# Shaping a minibinder for a SleB domain

How does a small protein cover a greasy surface that is interrupted by charges? This site, on a cell wall hydrolase SleB domain-containing protein from Rhodobacterales, mixes hydrophobic and charged helical side chains with a proline-containing loop. A binder must shield the nonpolar parts from water while leaving the polar groups either solvated or paired.

Target sequence: MRPLNRPNFQWKCLAEALYFEARGEPVEGQFAVAEVILNRVKSEEFPDSICGVINQGTGRKHACQFSYTCDGKLERVSNLVSYDQMVRIAGVMIDGVSPPLTAGATYYHATSVWPSWARGFENTVTIGAHKFYKPVKKVVKK

Starting 70-residue minibinder: MSEEELVERLRRRLGEITPEEVVFAPIFIRVFGLDPDEITPEELEELIRKHPGFFRRVRRRHLELARARQ

Co-folded model of the target and the binder:
Amino acid sequence: MRPLNRPNFQWKCLAEALYFEARGEPVEGQFAVAEVILNRVKSEEFPDSICGVINQGTGRKHACQFSYTCDGKLERVSNLVSYDQMVRIAGVMIDGVSPPLTAGATYYHATSVWPSWARGFENTVTIGAHKFYKPVKKVVKK
Amino acid sequence: MSEEELVERLRRRLGEITPEEVVFAPIFIRVFGLDPDEITPEELEELIRKHPGFFRRVRRRHLELARARQ
């Protein structure tokens, strides 16, 4: 059962993001991707809603944070068993019942790529085919 | 249904449950769809064996939180 005060759009946005970004990952990777999205919601550097984080950049040229948000939604859910799993994971993550797995990560990338931004971030964990990261604090101790 | 009710139904079915099983109970029921009134220990073992990376990471985090309370 889901909390009654949760907006239907936020839960659906999270489930769709998991389906397109993580459905082929082991279950810990699916939880970890959901965790990154929720960590962004809590961060001042990102939009303050789940749908806001997921749709960041969709109205701007070359700025989509989640690529499936820029190529349309209508053809996308072909595996209903996987989607149901993502819906269930989204629910427990929104309700806050799953222990955190990523040590506060707000970024990730596939292990098969080497994005330039990653060199300036702390790799907190690697789960499945994704590496997870948080920004390094800009406090110079020396 | 609250997480406490789910855990209590699981306890009625399996008897004494471990602290790790309390942490896992919402996930067993809500994500993996186990019926707390029908579940067997063999089903729990099979599920843990199918997702060893997940349950290992959850256990590690649980122990870290318990240690931080010292």
């Amino acid at each position: 059962m889901r909390p009654l005060n949760r907006p239907n759009f936020q839960w659906k946005c999270l489930a769709e993001a998991l389906y397109f970004e993580a459905r082929g990952e082991p279950v810990e990777g699916q939880f970890a991707v959901a965790e990154v999205i929720l960590n962004r919601v809590k961060s001042e550097e990102f939009p303050d809603s789940i749908c806001g984080v997921i749709n960041q950049g969709t109205g701007r040229k070359h700025a989509c944070q989640f690529s499936y948000t820029c190529d349309g939604k209508l053809e996308r859910v072909s595996n209903l068993v996987s989607y149901d799993q993502m819906v269930r994971i989204a629910g427990v993550m929104i309700d806050g019942v799953s222990p955190p797995l990523t040590a506060g990560a707000t970024y990730y990338h596939a292990t098969s790529v080497w994005p330039s931004w990653a060199r300036g971030f702390e790799n907190t964990v690697t789960i499945g085919a994704h590496k997870f990261y948080k920004p390094v604090k800009k406090v110079v101790k020396k | 249904m609250s997480e406490e009710e789910l855990v209590e139904r699981l306890r009625r079915r399996l008897g004494e449950i471990t602290p790790e099983e309390v942490v896992f109970a919402p996930i067993f029921i809500r994500v993996f769809g186990l019926d707390p009134d029908e579940i067997t220990p063999e089903e729990l073992e099979e599920l843990i064996r199918k997702h060893p990376g997940f349950f290992r990471r959850v256990r590690r985090r649980h122990l870290e939180l318990a240690r931080a309370r010292q």

All structures and binding effects described here come from computation, and none has been measured in a laboratory.

## Binder helices 2 and 4

What does Ala25Leu, in binder helix 2, do to the starting design?

Predicted affinity is essentially unchanged. Neither alanine nor leucine keeps a contact with the target, so the extra hydrocarbon apparently has no target surface to cover. Elsewhere, binder Arg61 loses its contact with target Pro99. The change is not kept.

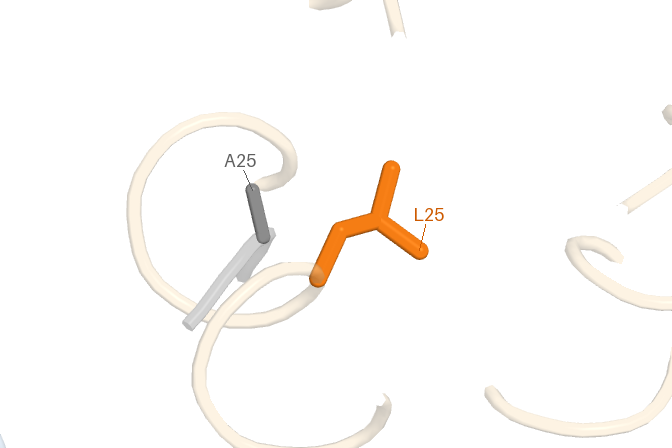
Ala25Leu, with the old side chain gray and the new one orange; target residues, blue in these close-ups, are too distant to appear here. Dashes in these pictures mark polar contacts in a single prediction; a bond that most other predictions lack is treated as absent in the text.

How does Phe54Tyr, which adds a hydroxyl to a ring in binder helix 4, compare?

It is computed to be unfavorable. Phenylalanine lies against target Val27, Glu28, Phe31 and Leu101 and has a backbone hydrogen bond with Glu28. Tyrosine gains a hydrogen bond to target Ser98 but loses both the Val27 contact and the bond to Glu28. The new bond probably does not repay the cost of fitting a polar tip into a largely nonpolar patch.

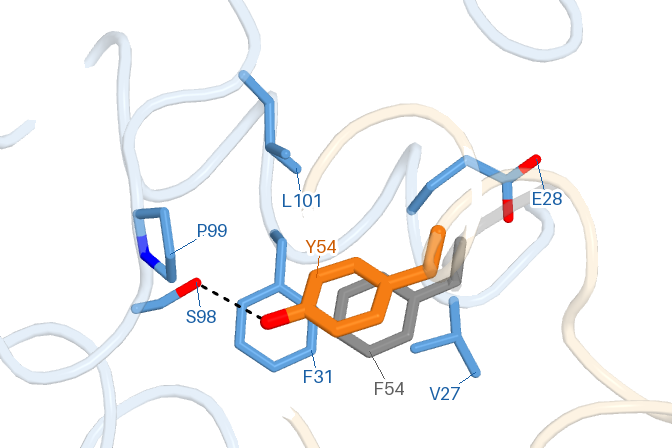
Phe54Tyr among target Val27, Glu28, Phe31, Ser98, Pro99 and Leu101.

What happens when the binder carries Arg30Ile/His51Tyr?

Predicted affinity is far lower, and the mutant cannot be placed reliably on the target. Binder Arg30 normally forms a salt bridge with target Asp95, rests against Val92 and has a backbone hydrogen bond with Arg88. Binder His51, in a loop, touches target Val27. Isoleucine cannot pair with aspartate, a plausible cause, but the two changes are not separated.

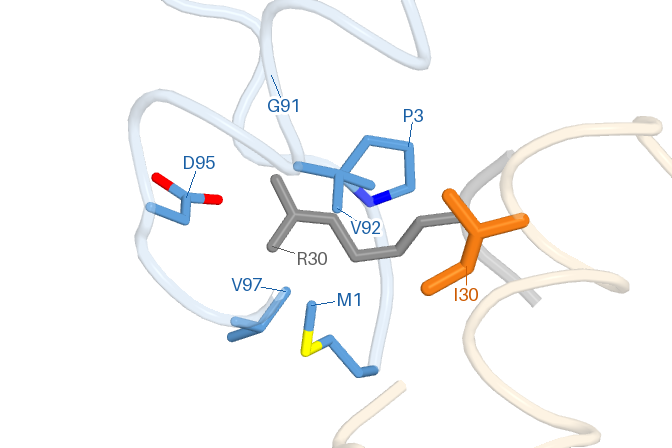
Arg30Ile near target Gly91, Val92, Asp95 and Val97.

How does the binder fare with two methionines, Arg30Met/Phe32Met?

The calculation strongly disfavors the pair and finds no dependable binding arrangement. Methionine mimics the flexible stalk of arginine but has no charge to offer target Asp95. At binder position 32, it replaces a ring that touches target Val27. Both mutants lacking Arg30 fare badly, which suggests that the salt bridge matters, although each carries a second change.

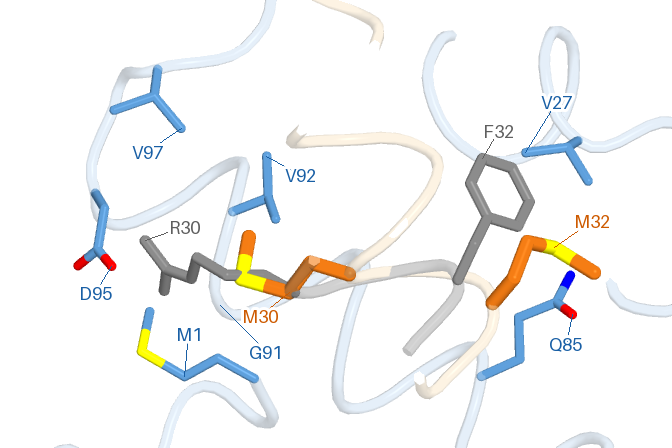
Arg30Met/Phe32Met with target Val27, Gln85, Val92 and Asp95.

What follows from trimming one carbon from binder helix 2 with Ile27Val?

The mutant is inferior by the score, so the starting design remains the best design so far. Isoleucine only grazes target Phe31, Ser98 and Pro99, yet with valine the binder's placement becomes uncertain. The longer side chain may help fill the space between the proteins, though such light contacts are thin evidence.

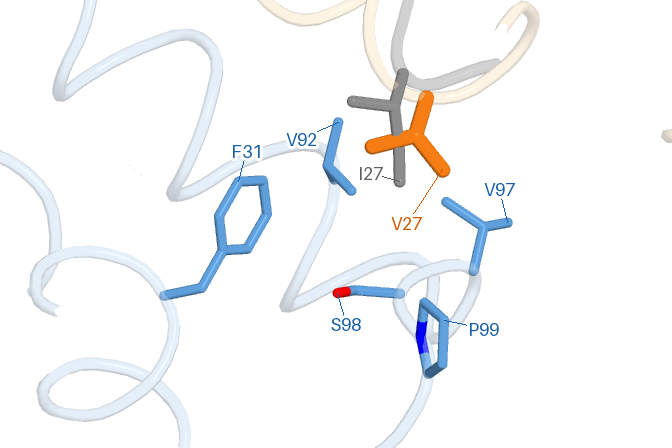
Ile27Val facing target Phe31, Val92, Val97, Ser98 and Pro99.

## Binder helix 1 and the periphery

What is the effect of Glu8Arg/Val22Ala, in binder helices 1 and 2?

Predicted affinity is higher, and both changes are carried forward. Neither position holds a target contact before or after. Elsewhere, binder Val31 gains target Gln85, and binder Phe54 gains target Pro99 while giving up its backbone hydrogen bond with Glu28. Binder Arg57 loses target Ile127. The binder may be settling differently on the site, but neither change can be credited alone.

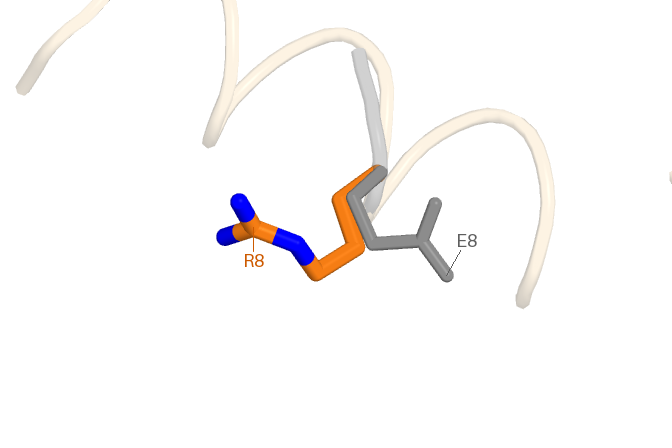
Glu8Arg, with no target residue near enough to draw.

How does this new best design so far respond to Ile48Met, in helix 3?

The change is computed to be highly unfavorable and is dropped. Neither side chain makes lasting contact with the target, so the contacts do not explain the result. Replacing a branched side chain with a flexible one might disturb the binder's own packing.

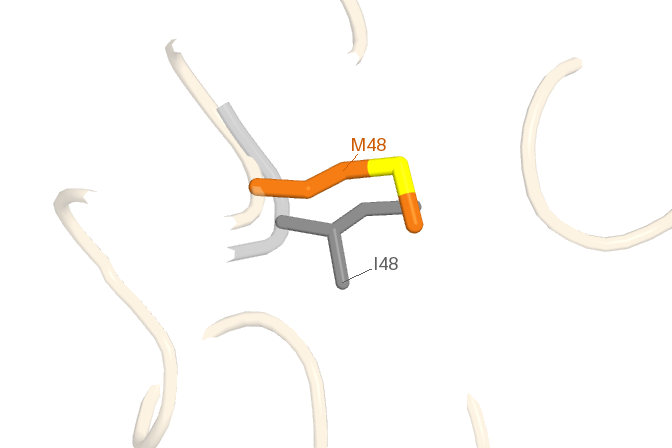
Ile48Met, with no target residue in drawing range.

What comes of removing a negative charge from binder helix 1 with Glu3Gln?

The mutant is far inferior by the score and is set aside. Glutamate rests against target Val97, whereas the glutamine mutant has no trustworthy modelled position. The two side chains are similar in size and no salt bridge to the target is lost, so the contacts leave this drop unexplained.

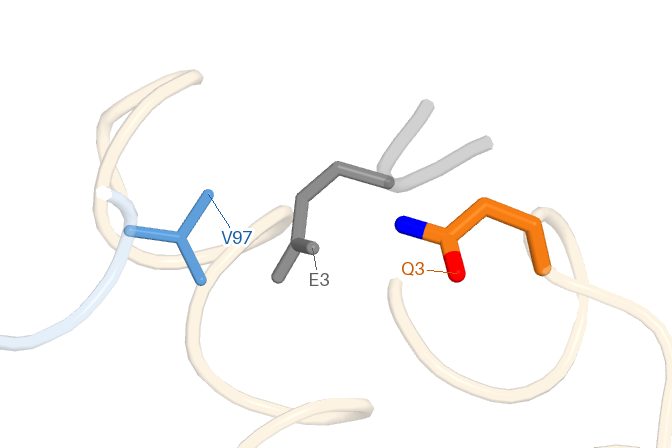
Glu3Gln beside target Val97, with the mutant laid onto the earlier design's pose.

## The patch around target Phe31 and its supporting helices

How does Phe54Glu, an acid in place of the binder's ring, perform?

Predicted affinity is much lower, and no reliable complex emerges. In the best design so far, Phe54 touches target Glu28, Phe31, Pro99 and Leu101. Glutamate would bring a charge among nonpolar groups and close to another acid. Together with the tyrosine result, this suggests that polar groups suit the position poorly.

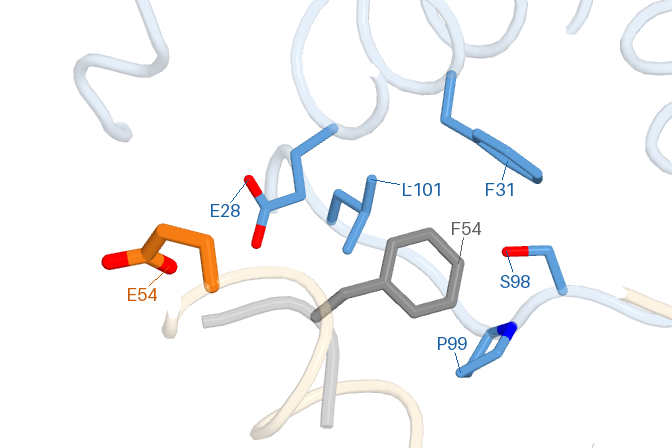
Phe54Glu with target Glu28, Phe31, Ser98, Pro99 and Leu101.

Where does Leu44Tyr/Pro52Arg, in binder helices 3 and 4, leave the design?

This pair is disfavored by the calculation and is not kept. Neither position engages the target in either form. Binder Arg57 regains target Ile127 while binder Phe54 loses target Pro99, undoing part of the earlier rearrangement. Either change could be acting indirectly on how helix 4 sits.

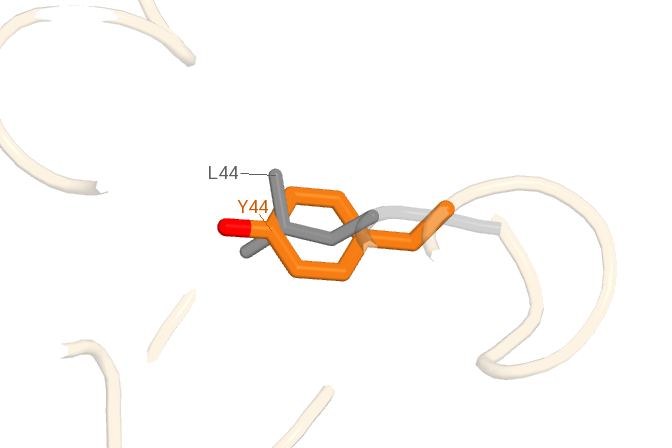
Leu44Tyr, with no target residue close enough to show.

What does the calculation make of His51Tyr/Phe54Leu in the binder?

It strongly disfavors the mutant and cannot place it with confidence. The original histidine touches target Val27, and the phenylalanine spans target Glu28, Phe31, Pro99 and Leu101. Leucine is nonpolar but may cover this patch less well than a flat ring. However, His51Tyr also appears in an earlier strongly disfavored pair and could itself be responsible.

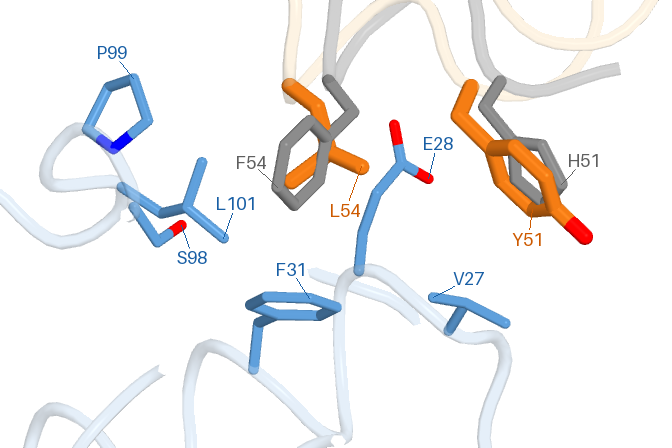
His51Tyr/Phe54Leu near target Val27, Glu28, Phe31, Pro99 and Leu101.

What if bulk is moved along binder helix 2 with Ile27Ala/Val31Phe?

The exchange is computed to be very unfavorable, leaving no well-defined complex. In the best design so far, binder Ile27 sits against target Phe31, Val92 and Val97, and binder Val31 against target Phe31, Gln85 and Ile89. Alanine could leave a hollow, the new ring could crowd the target's helices, or both.

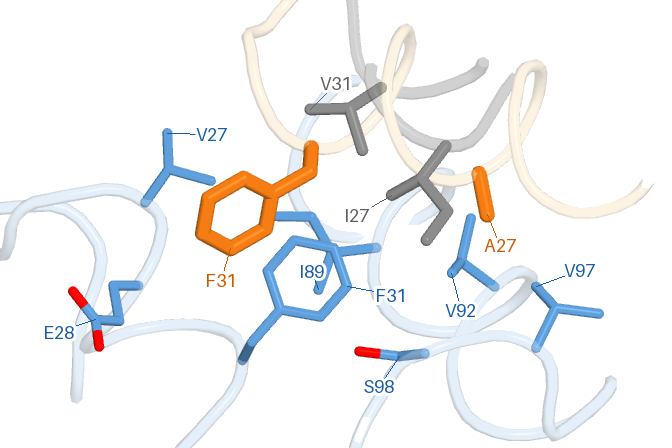
Ile27Ala/Val31Phe laid onto the earlier design's pose, near target Phe31, Ile89, Val92 and Val97.

## The helix 2 face and the target loop

How does Pro26Ala, within binder helix 2, affect the design?

It is favored by the calculation and joins the best design so far. Position 26 has no persistent target contact with either residue, but binder Arg57 gains a hydrogen bond to the backbone of target Pro100. Alanine supplies the backbone NH that proline lacks, so a more regular helix is a possible explanation.

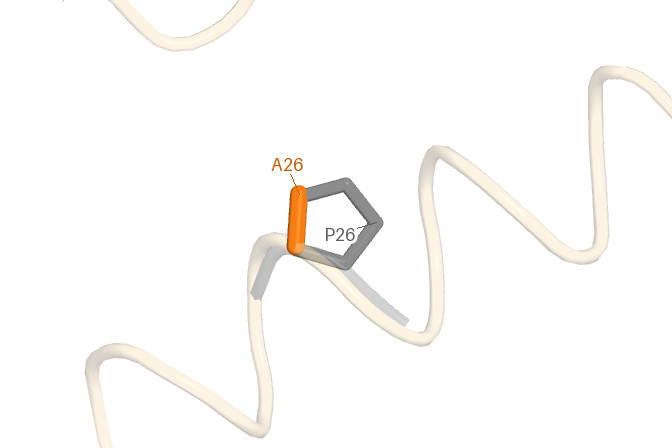
Pro26Ala, with no target residue near enough to include.

What results from Phe28Leu in the same helix?

Predicted affinity is lower, so phenylalanine stays. Its ring lies against target Val27, which leucine only brushes. Binder Ile27 also loses target Phe31 and Val97, and binder His51 loses a hydrogen bond to target Glu28. A new salt bridge from binder Arg57 to that glutamate apparently does not compensate. The ring may help seat the neighboring contacts.

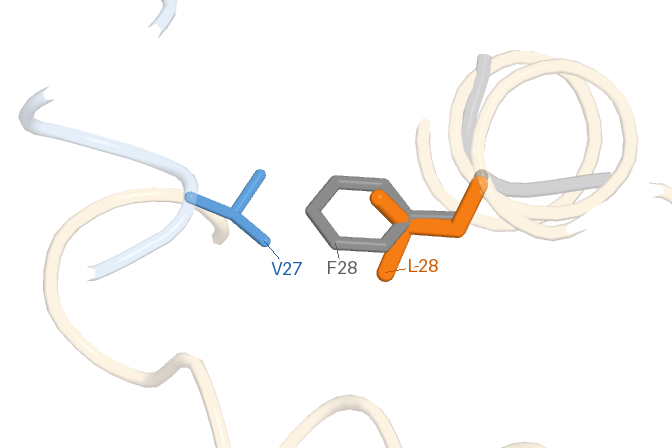
Phe28Leu next to target Val27.

How does Arg57Phe, in binder helix 4, turn out?

By the score it is far inferior, and its position on the target is unresolved. Arginine lies along target Pro99 and Leu101 and hydrogen-bonds to the backbone of Pro100 and Leu101. A phenylalanine side chain offers nonpolar surface but cannot donate those bonds, which probably accounts for the loss.

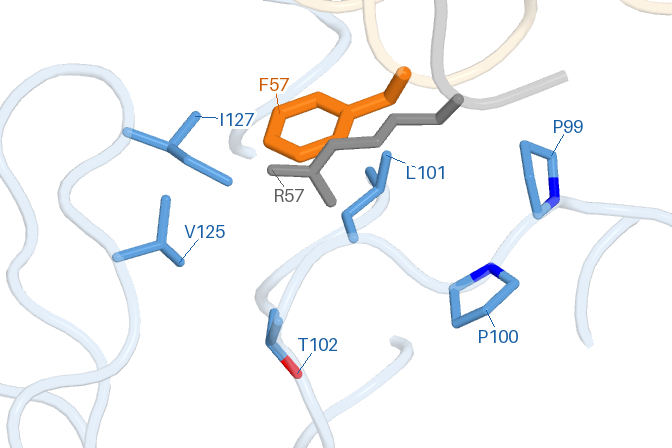
Arg57Phe by target Pro99, Pro100, Leu101, Thr102, Val125 and Ile127.

What does Glu3Gln do in the binder that now carries Ala26?

Here it is computed to be favorable, and it is kept. Glutamine touches target Val97 just as glutamate does, while binder Ile27 loses its contact with that valine. These contacts do not explain the gain. Only Pro26Ala distinguishes this mutant from the earlier, strongly disfavored one, so the reversal may reflect sequence context or variability in the calculation.

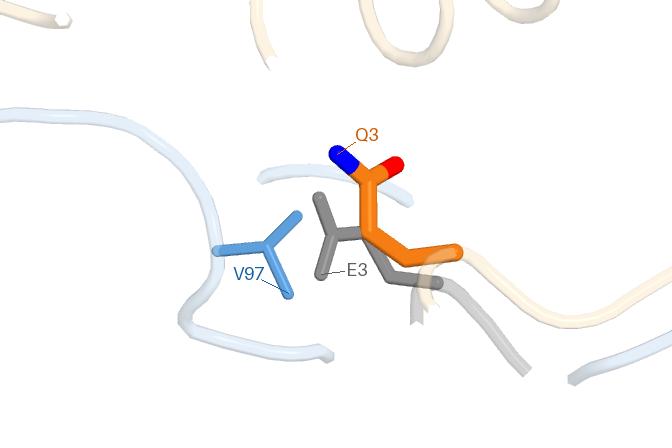
Glu3Gln alongside target Val97.

What is the consequence of shrinking a binder side chain with Val31Ala?

The mutant is about level by the score, and valine is retained. Valine touches target Phe31, Gln85 and Ile89 and has a backbone hydrogen bond with Arg88, whereas alanine keeps only the contact with target Phe31. Binder Ile27 regains target Val97, which may offset the losses.

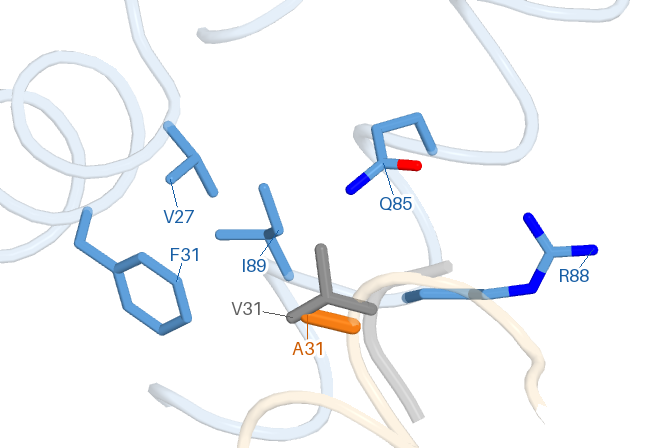
Val31Ala with target Val27, Phe31, Gln85, Arg88 and Ile89.

## The whole interface

The best design overall carries Glu3Gln/Glu8Arg/Val22Ala/Pro26Ala. Its predicted affinity is far higher than that of the starting design, and its interface is modelled with confidence.

Final sequence: MSQEELVRRLRRRLGEITPEEAVFAAIFIRVFGLDPDEITPEELEELIRKHPGFFRRVRRRHLELARARQ

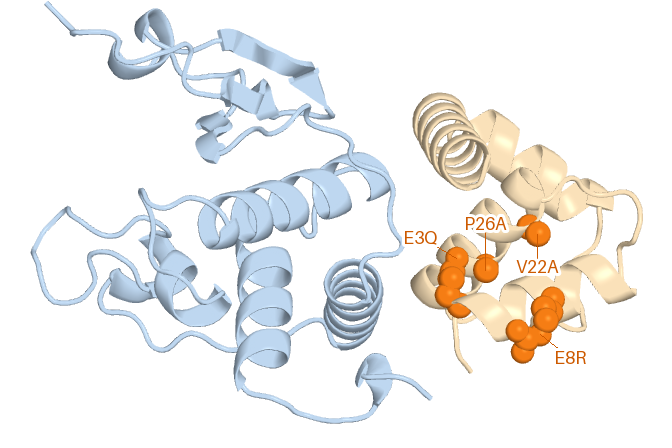
The final complex, with the target pale blue, the binder pale orange and the side chains that differ from the start as orange spheres.

The predictions favor a nonpolar center. Binder Phe54 covers target Phe31, Pro99 and Leu101, binder Ile27 reaches target Phe31 and Val92, and binder Phe28 meets target Val27. Binder position 31 accepts valine or alanine.

Around that center, they favor polar partners, especially binder Arg57 for the backbone of the target loop. Keeping binder Arg30 opposite target Asp95, and binder Phe32 and His51 beside target Val27, also appears preferable, though that evidence comes only from paired changes. Binder Gln3 is favored beside target Val97, but only with Ala26 present.

The calculations argue against polar groups at binder position 54, smaller side chains at 27 or 28, loss of hydrogen bonding at 57, and methionine at 48. They favor preserving the central contacts while adjusting the helices that support them, where most of the retained changes lie.